The target is an acyl-CoA thioester hydrolase from Deinococcus.

Target sequence: MSVSIQTTIRVRYAETDMMGVVHHATYPVWFEVGRTDLMRELGLPYTEIEARGYYLMLSGLNVEYRRAARYDDELTVTTQISAIRSRTVTFIYQVLRGEELVATGETRHITTDKQYRPARMPEDVLKALGG

Starting binder sequence: SEFEELLREMRENADVERFEDNEVIATLETPEGTYYFLLEEDADGRLTLQFFFLVQGDTFTAYDPNGRRVN

Predicted structure:
């Protein structure tokens, strides 16, 4: 069973448009928060990965919007790794308001060195991610 | 198209490396910078482009398999 993490988000005014509805572009930010939380839970905060000489660069993004979210909604972002390969990692996301599905998402990432050349992460990192 | 020409350049001139997990990376040096194409090899040896990106100094620009910018 893959590890998942839940991140609680309370929608702020800055995240909504003039109609009080969450901007579509906000969801990737919430995904990033969830992804960052998951990496920290796995003992691999981004700061440690970067200190070891690697970047995890966003190479793909999909969002499916199911229901509007509004100011002051309490949302749960569930984040998990759906695929890991030697140079790529894929995360999937669900955004829930209670049991109601608000949105889903997927981000794909390529592992690079500090010159953005594709690079294999150390074996201990790949194993911790589920590889 | 410009994208089709880029793909032709990749096929003809890129430096191709095969890695574990059927990952294949084609690297193409151009006057604009360095392109990296991530491909996946299937059981028949066919390569399918997953995405690619252009590196220009400290700038990273990613594209989907149809050549549309992601970031």

Every structure and every effect on binding described here is a computer prediction, not a measurement.

What does Glu23→Trp + Leu38→His do to the starting binder? Glu23 lies against the target's Arg85 and Arg87 and hydrogen-bonds to Ser86, Thr88 and the Arg87 backbone, while Leu38 grazes target Thr88 and Ile110.

Prediction: The variant is expected to be a much weaker binder, and it finds no reliable position on the target. Bulky tryptophan probably cannot reproduce the hydrogen bonds that glutamate accepts, though His38 may share the blame.

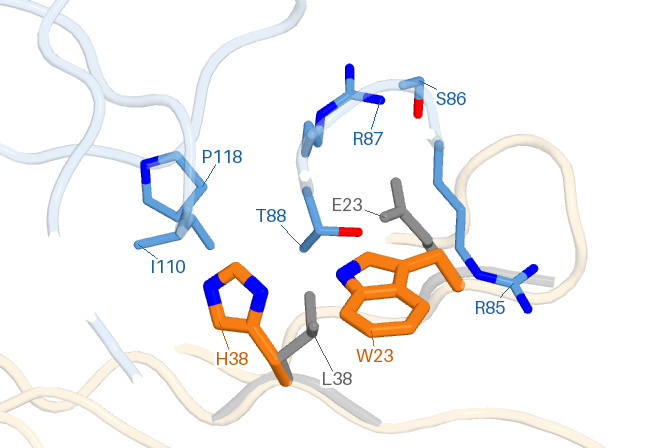
Glu23→Trp + Leu38→His laid onto the earlier pose near target Arg85 to Thr88 and Ile110, with old side chains gray, new ones orange and target residues blue. In every panel, a dashed line is a polar contact in that particular model; the text goes by what most predictions agree on, which may be fewer bonds.

How does the starting design respond to Glu40→Asp + Phe51→Tyr? Glu40, on the binder's third strand, forms a salt bridge with target Arg85. Phe51, on the fourth, rests on target Ser59 and Ile110.

Prediction: Predicted binding is reduced. Asp40 keeps the salt bridge, and Tyr51 keeps the packing while adding a hydrogen bond to Ser59. However, binder Glu20 and Asp21 lose contacts with the target's arginines, which may outweigh the new bond.

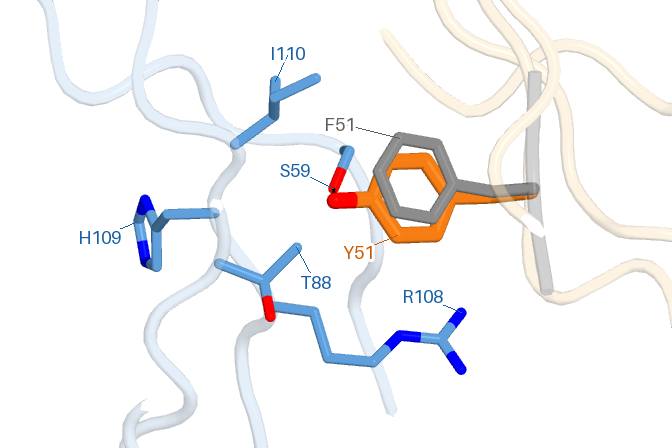
Phe51→Tyr beside target Ser59, Thr88, Arg108 and Ile110.

What about Glu23→Ser + Phe60→Leu + Val70→Gln? Glu23 engages target Arg85 to Thr88. Phe60, on the binder's fifth strand, covers target Met57, Ile110 and Tyr116, and loop residue Val70 meets target Gly60.

Prediction: This combination is computed to be unfavorable. Its placement is uncertain, so new contacts cannot be read. Serine may be too short for glutamate's hydrogen bonds, and leucine may cover less of the hydrophobic patch.

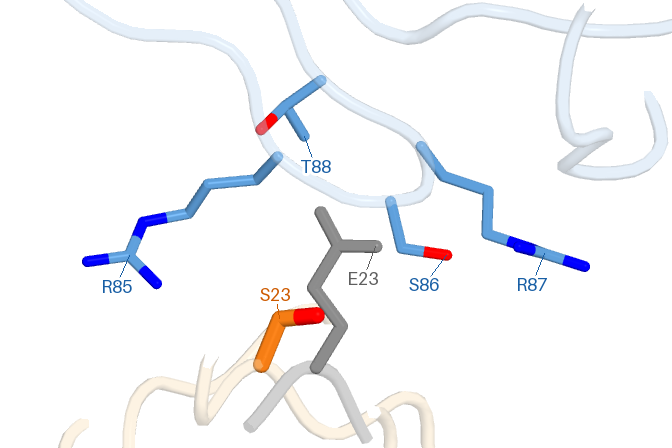
Glu23→Ser next to target Arg85, Ser86, Arg87 and Thr88.

What follows from Glu23→Asp + Tyr36→Leu + Glu40→Phe? The two binder glutamates both contact target Arg85, and Tyr36 leans on target Arg117 and Pro118.

Prediction: The variant is predicted to bind far worse than the starting design, with no dependable bound arrangement. Phenylalanine cannot form a salt bridge, and the other two swaps shorten contacting side chains, so several losses plausibly add up.

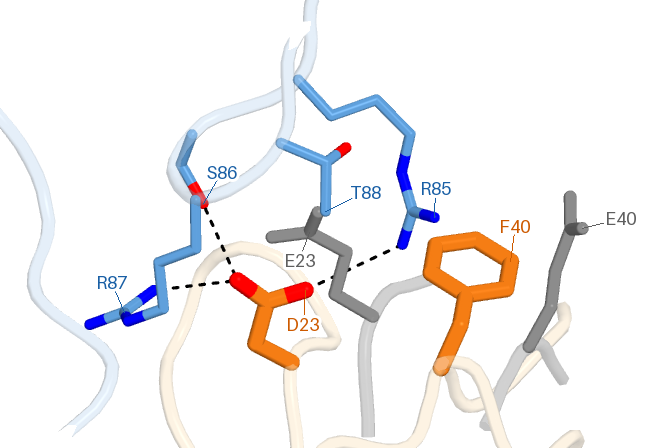
Glu23→Asp + Glu40→Phe with target Arg85 to Thr88.

How does Glu20→Gly + Phe51→His + Phe60→Asp fare? Glu20, in a binder loop, forms salt bridges with target Arg87 and Arg120, and both phenylalanines touch target Ile110.

Prediction: It is a much poorer predicted binder and cannot be placed with confidence, so the starting design remains the best so far. Putting a charged aspartate against target Met57 and Ile110 is likely costly, although its effect cannot be separated from the others.

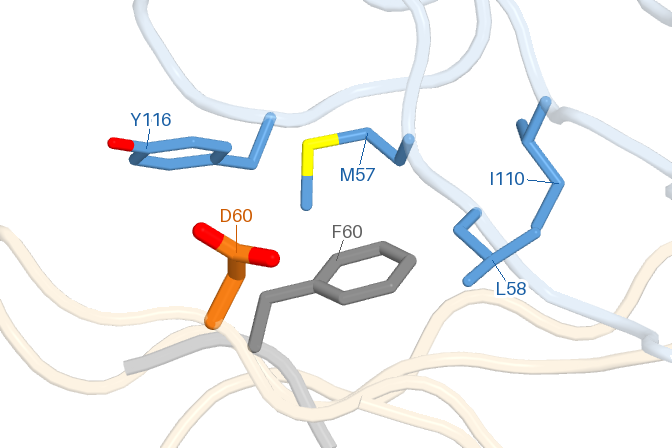
Phe60→Asp facing target Met57, Leu58, Ile110 and Tyr116.

What happens with Asn22→Gly + Ile25→Leu + Leu38→Val? On the binder's second strand, Asn22 has no lasting target contact and Ile25 touches target Pro118. Leu38, on the third, brushes target Thr88 and Ile110.

Prediction: Predicted binding is improved, and this becomes the best design so far. Leu25 and Val38 keep their predecessors' contacts, and Gly22 just reaches target Arg85. Nearby, binder Asp21 gains a salt bridge to Arg85, while Phe19 gains packing on target Ser86 and Glu23 a hydrogen bond to its backbone. Binder Glu20 gives up contacts, including its salt bridge to Arg87. Glycine's flexibility may let this turn settle against the target, but any of the swaps could be responsible.

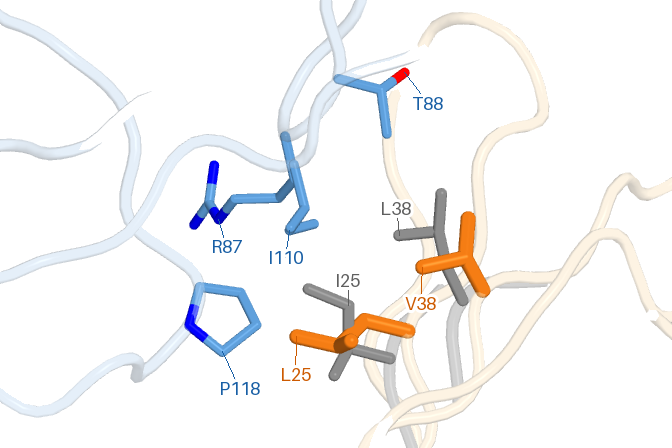
Ile25→Leu + Leu38→Val near target Arg87, Thr88, Ile110 and Pro118.

With those swaps kept, what does Leu39→Phe + Phe53→Val do? Binder Leu39 makes no persistent contact with the target, whereas Phe53, on the fourth strand, lies on target Ile110 and Pro118.

Prediction: The pair is computed to be favorable, and both swaps are carried forward. Phe39 still has no steady partner on the target, Val53 only skims target Ser59, and binder Val70 picks up the contact with Gly60 that it had at the start. These contacts do not readily explain the gain, which might come from a better-seated binder sheet.

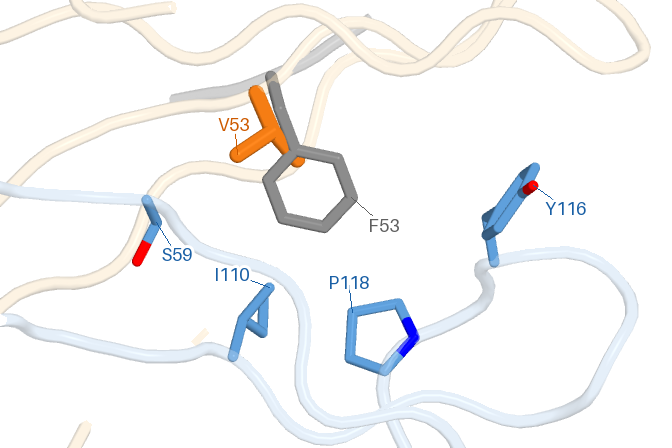
Phe53→Val among target Ser59, Ile110, Tyr116 and Pro118.

What is the effect of Asp21→Leu + Gly57→Tyr + Val70→Thr, all in binder loops? Asp21 now holds target Arg85 and Ser86 through a salt bridge and hydrogen bonds. Gly57 lightly touches target Tyr116, and Val70 sits on target Gly60.

Prediction: The variant is predicted to bind worse than the best design so far. Leu21 only grazes target Arg120, Tyr57 finds no stable partner, and Thr70 hydrogen-bonds to the backbone of target Ser59. Losing the aspartate's polar network probably costs more than that bond returns.

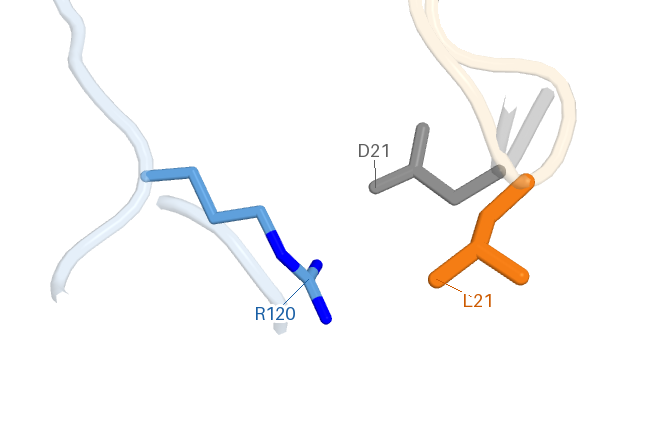
Asp21→Leu near target Arg120, with the old binder laid onto the new pose.

What if the swaps are Phe51→Val + Phe60→Leu? Phe51 contacts target Ser59, Thr88 and Ile110, and Phe60 contacts target Met57, Ile110 and Tyr116.

Prediction: Predicted binding is greatly reduced, and no trustworthy complex emerges. Both replacements are still hydrophobic, which suggests that the patch around Ile110 needs the size or flat shape of a ring at one or both positions.

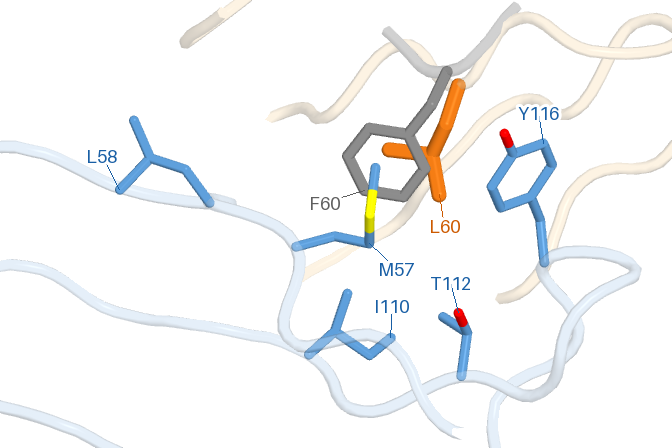
Phe60→Leu against target Met57, Ile110, Thr112 and Tyr116.

How does Ala62→Leu + Val70→His compare with the best design so far? Ala62, on the binder's fifth strand, touches target Ser59, and Val70 touches the neighboring Gly60.

Prediction: It is expected to be a far weaker binder, with its position on the target unresolved. The binder seems to approach this target strand closely, so either larger side chain could push the surfaces apart.

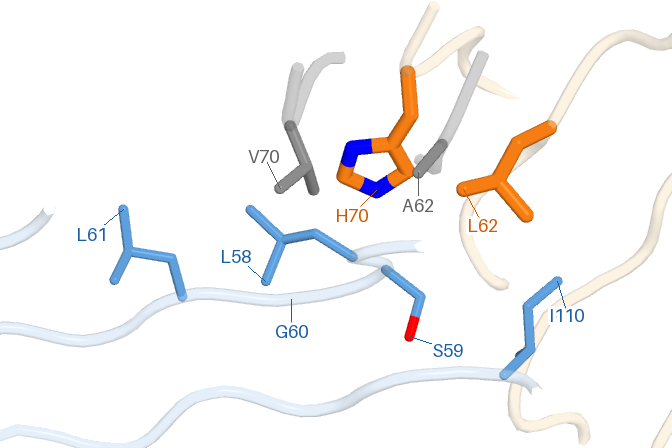
Ala62→Leu + Val70→His along target Leu58, Ser59, Gly60 and Leu61.

What comes of Asp21→Asn + Glu23→Asp? Asp21 bonds to target Arg85 and Ser86, and Glu23 hydrogen-bonds to target Thr88 and the backbone of Ser86 and Arg87.

Prediction: The result is a poorer predicted binder. Both new residues hydrogen-bond to Ser86, and Asp23 forms a salt bridge with Arg87. The binder shifts, bringing its Val38 and Phe51 onto target Pro118 while Phe19 and Leu25 lose their packing. Aspartate has glutamate's charge but is one carbon shorter, perhaps too short to reach the same backbone groups.

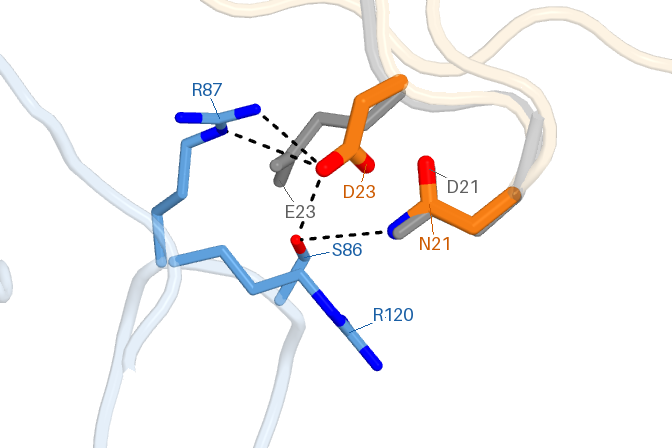
Asp21→Asn + Glu23→Asp with target Ser86, Arg87 and Arg120, the old binder laid onto the new pose.

And Asp21→Gln + Phe60→Val? Asp21 pairs with target Arg85, while Phe60 spans target Met57, Ile110 and Tyr116.

Prediction: These swaps are computed to be strongly unfavorable, leaving no well-defined complex. Glutamine removes a charge and valine removes a ring, so the polar and hydrophobic parts of the interface may weaken together.

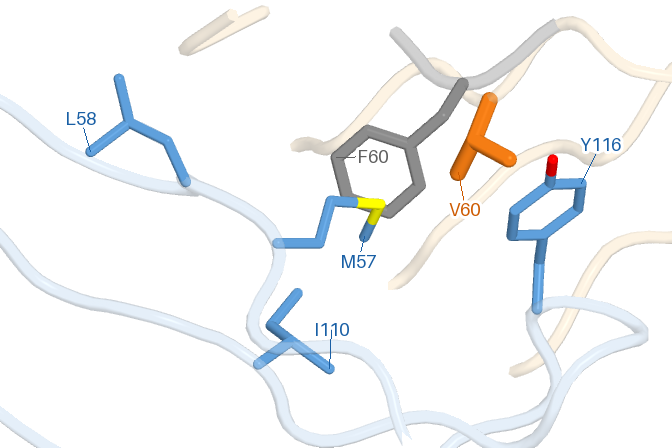
Phe60→Val beside target Met57, Leu58, Ile110 and Tyr116.

What does Glu17→Val + Phe51→Tyr change? Glu17, on the binder's first strand, has no regular target contact, and Phe51 nestles against target Ser59, Thr88 and Ile110.

Prediction: The variant is predicted to bind much worse, and how it would dock is unclear. Both variants containing Tyr51 have lost ground, hinting that the extra hydroxyl fits poorly, though each carries another swap.

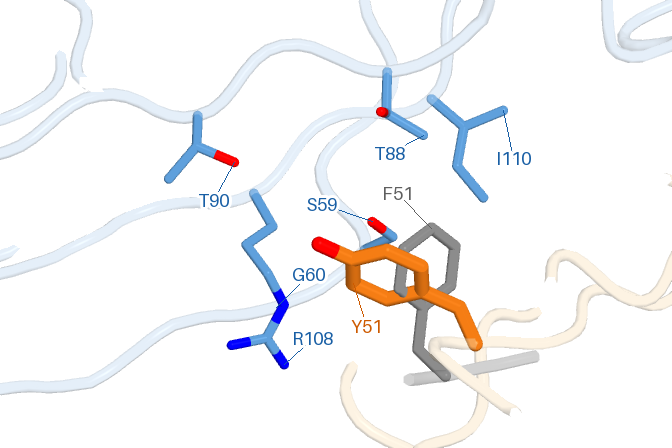
Phe51→Tyr surrounded by target Ser59, Thr88, Thr90, Arg108 and Ile110.

Where does Asp58→Met + Asn71→Gln lead? Asp58, in a binder loop, makes only glancing contact with target Tyr116, and Asn71, at the binder's end, has no steady partner.

Prediction: This is expected to be a stronger binder, and both swaps join the best design so far. Met58 lies against Tyr116, Gln71 brushes target Leu58, and binder Val70 adds contact with target Ser59. Flexible, nonpolar methionine plausibly suits the tyrosine ring better than a carboxylate does, although Gln71 may also contribute.

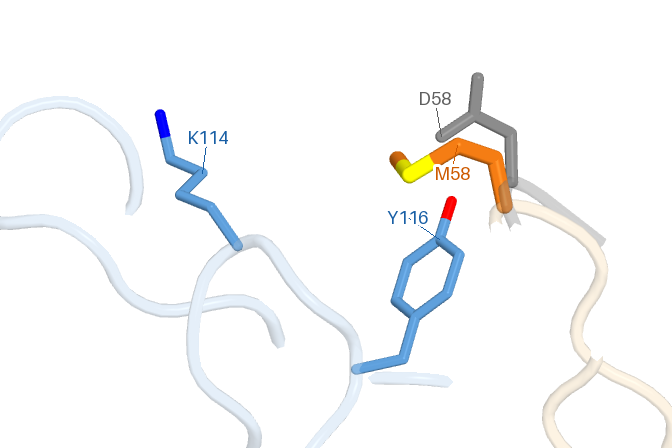
Asp58→Met near target Lys114 and Tyr116.

On that background, what does Glu23→Asp + Ala62→Gly do? Glu23 lies along target Arg85 to Thr88, and Ala62 rests on target Ser59.

Prediction: Predicted binding is sharply reduced. Asp23 again bonds to Ser86 and Arg87 in a shifted pose, binder Asp21 trades target Arg85 for Arg87 and Arg120, and Gly62 loses touch with the target. The new salt bridges apparently cannot make up for the lost backbone hydrogen bonds and alanine packing.

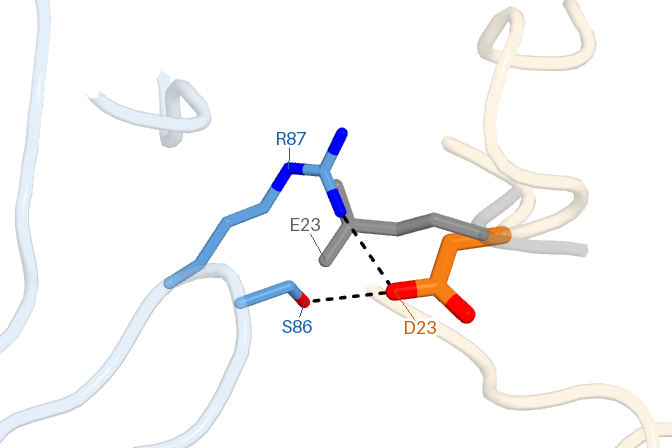
Glu23→Asp with target Ser86 and Arg87, the old binder laid onto the new pose.

How does Phe19→Ile + Met58→Phe turn out? Phe19, on the binder's first strand, lies over target Ser86 and Arg87, and Met58 touches target Tyr116.

Prediction: It is a far poorer predicted binder, without a credible bound position. Isoleucine lacks a flat face to lay against arginine, and phenylalanine may be too rigid to replace methionine. Either could account for the drop.

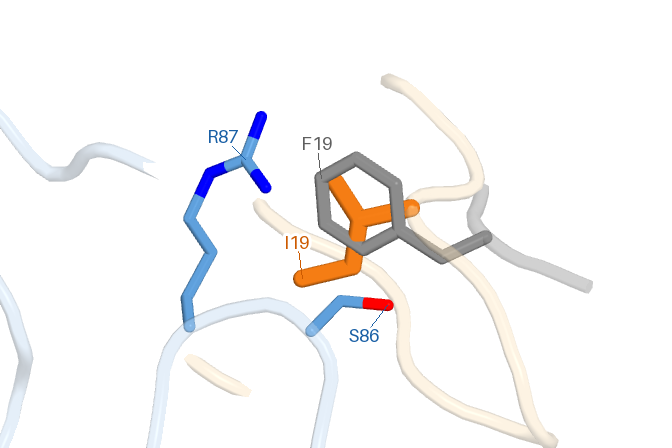
Phe19→Ile by target Ser86 and Arg87, with the variant laid onto the earlier pose.

Which design is best overall? It carries Asn22→Gly + Ile25→Leu + Leu38→Val + Leu39→Phe + Phe53→Val + Asp58→Met + Asn71→Gln. It is predicted to bind far better than the starting design, with a confidently modelled interface.

Final binder sequence: SEFEELLREMRENADVERFEDGEVLATLETPEGTYYFVFEEDADGRLTLQFFVLVQGMTFTAYDPNGRRVQ

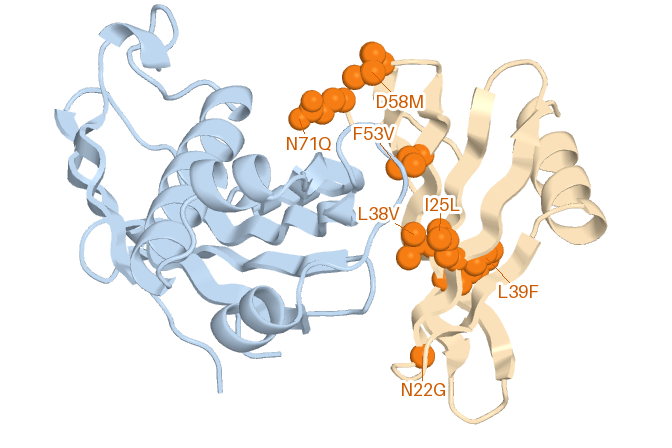
The whole final complex, with the target pale blue, the binder pale orange and side chains that differ from the start shown as orange spheres.

What does this target want from a binder? Along target Arg85 to Thr88, the predictions favor precisely placed acids: binder Asp21 and Glu40 pairing with Arg85, and a full-length Glu23 reaching the loop's backbone, with aromatic Phe19 alongside. Around target Ile110, they favor the rings of binder Phe51 and Phe60. Compact, nonpolar Ala62 and Val70 suit target Ser59 and Gly60. Binder Leu25, Tyr36, Val55 and Met58 supply largely hydrophobic packing on target Tyr116 to Pro118, and binder Gln50 hydrogen-bonds to target Arg108.

The predictions disfavor variants that neutralize Asp21, shorten or enlarge Glu23, replace the phenylalanine at binder position 19, 51 or 60, or change the size of Ala62, even when new hydrogen bonds or salt bridges appear. Since every variant combines swaps, these preferences for single positions are inferences. The predicted gains all come from keeping those central residues and adjusting the ones around them.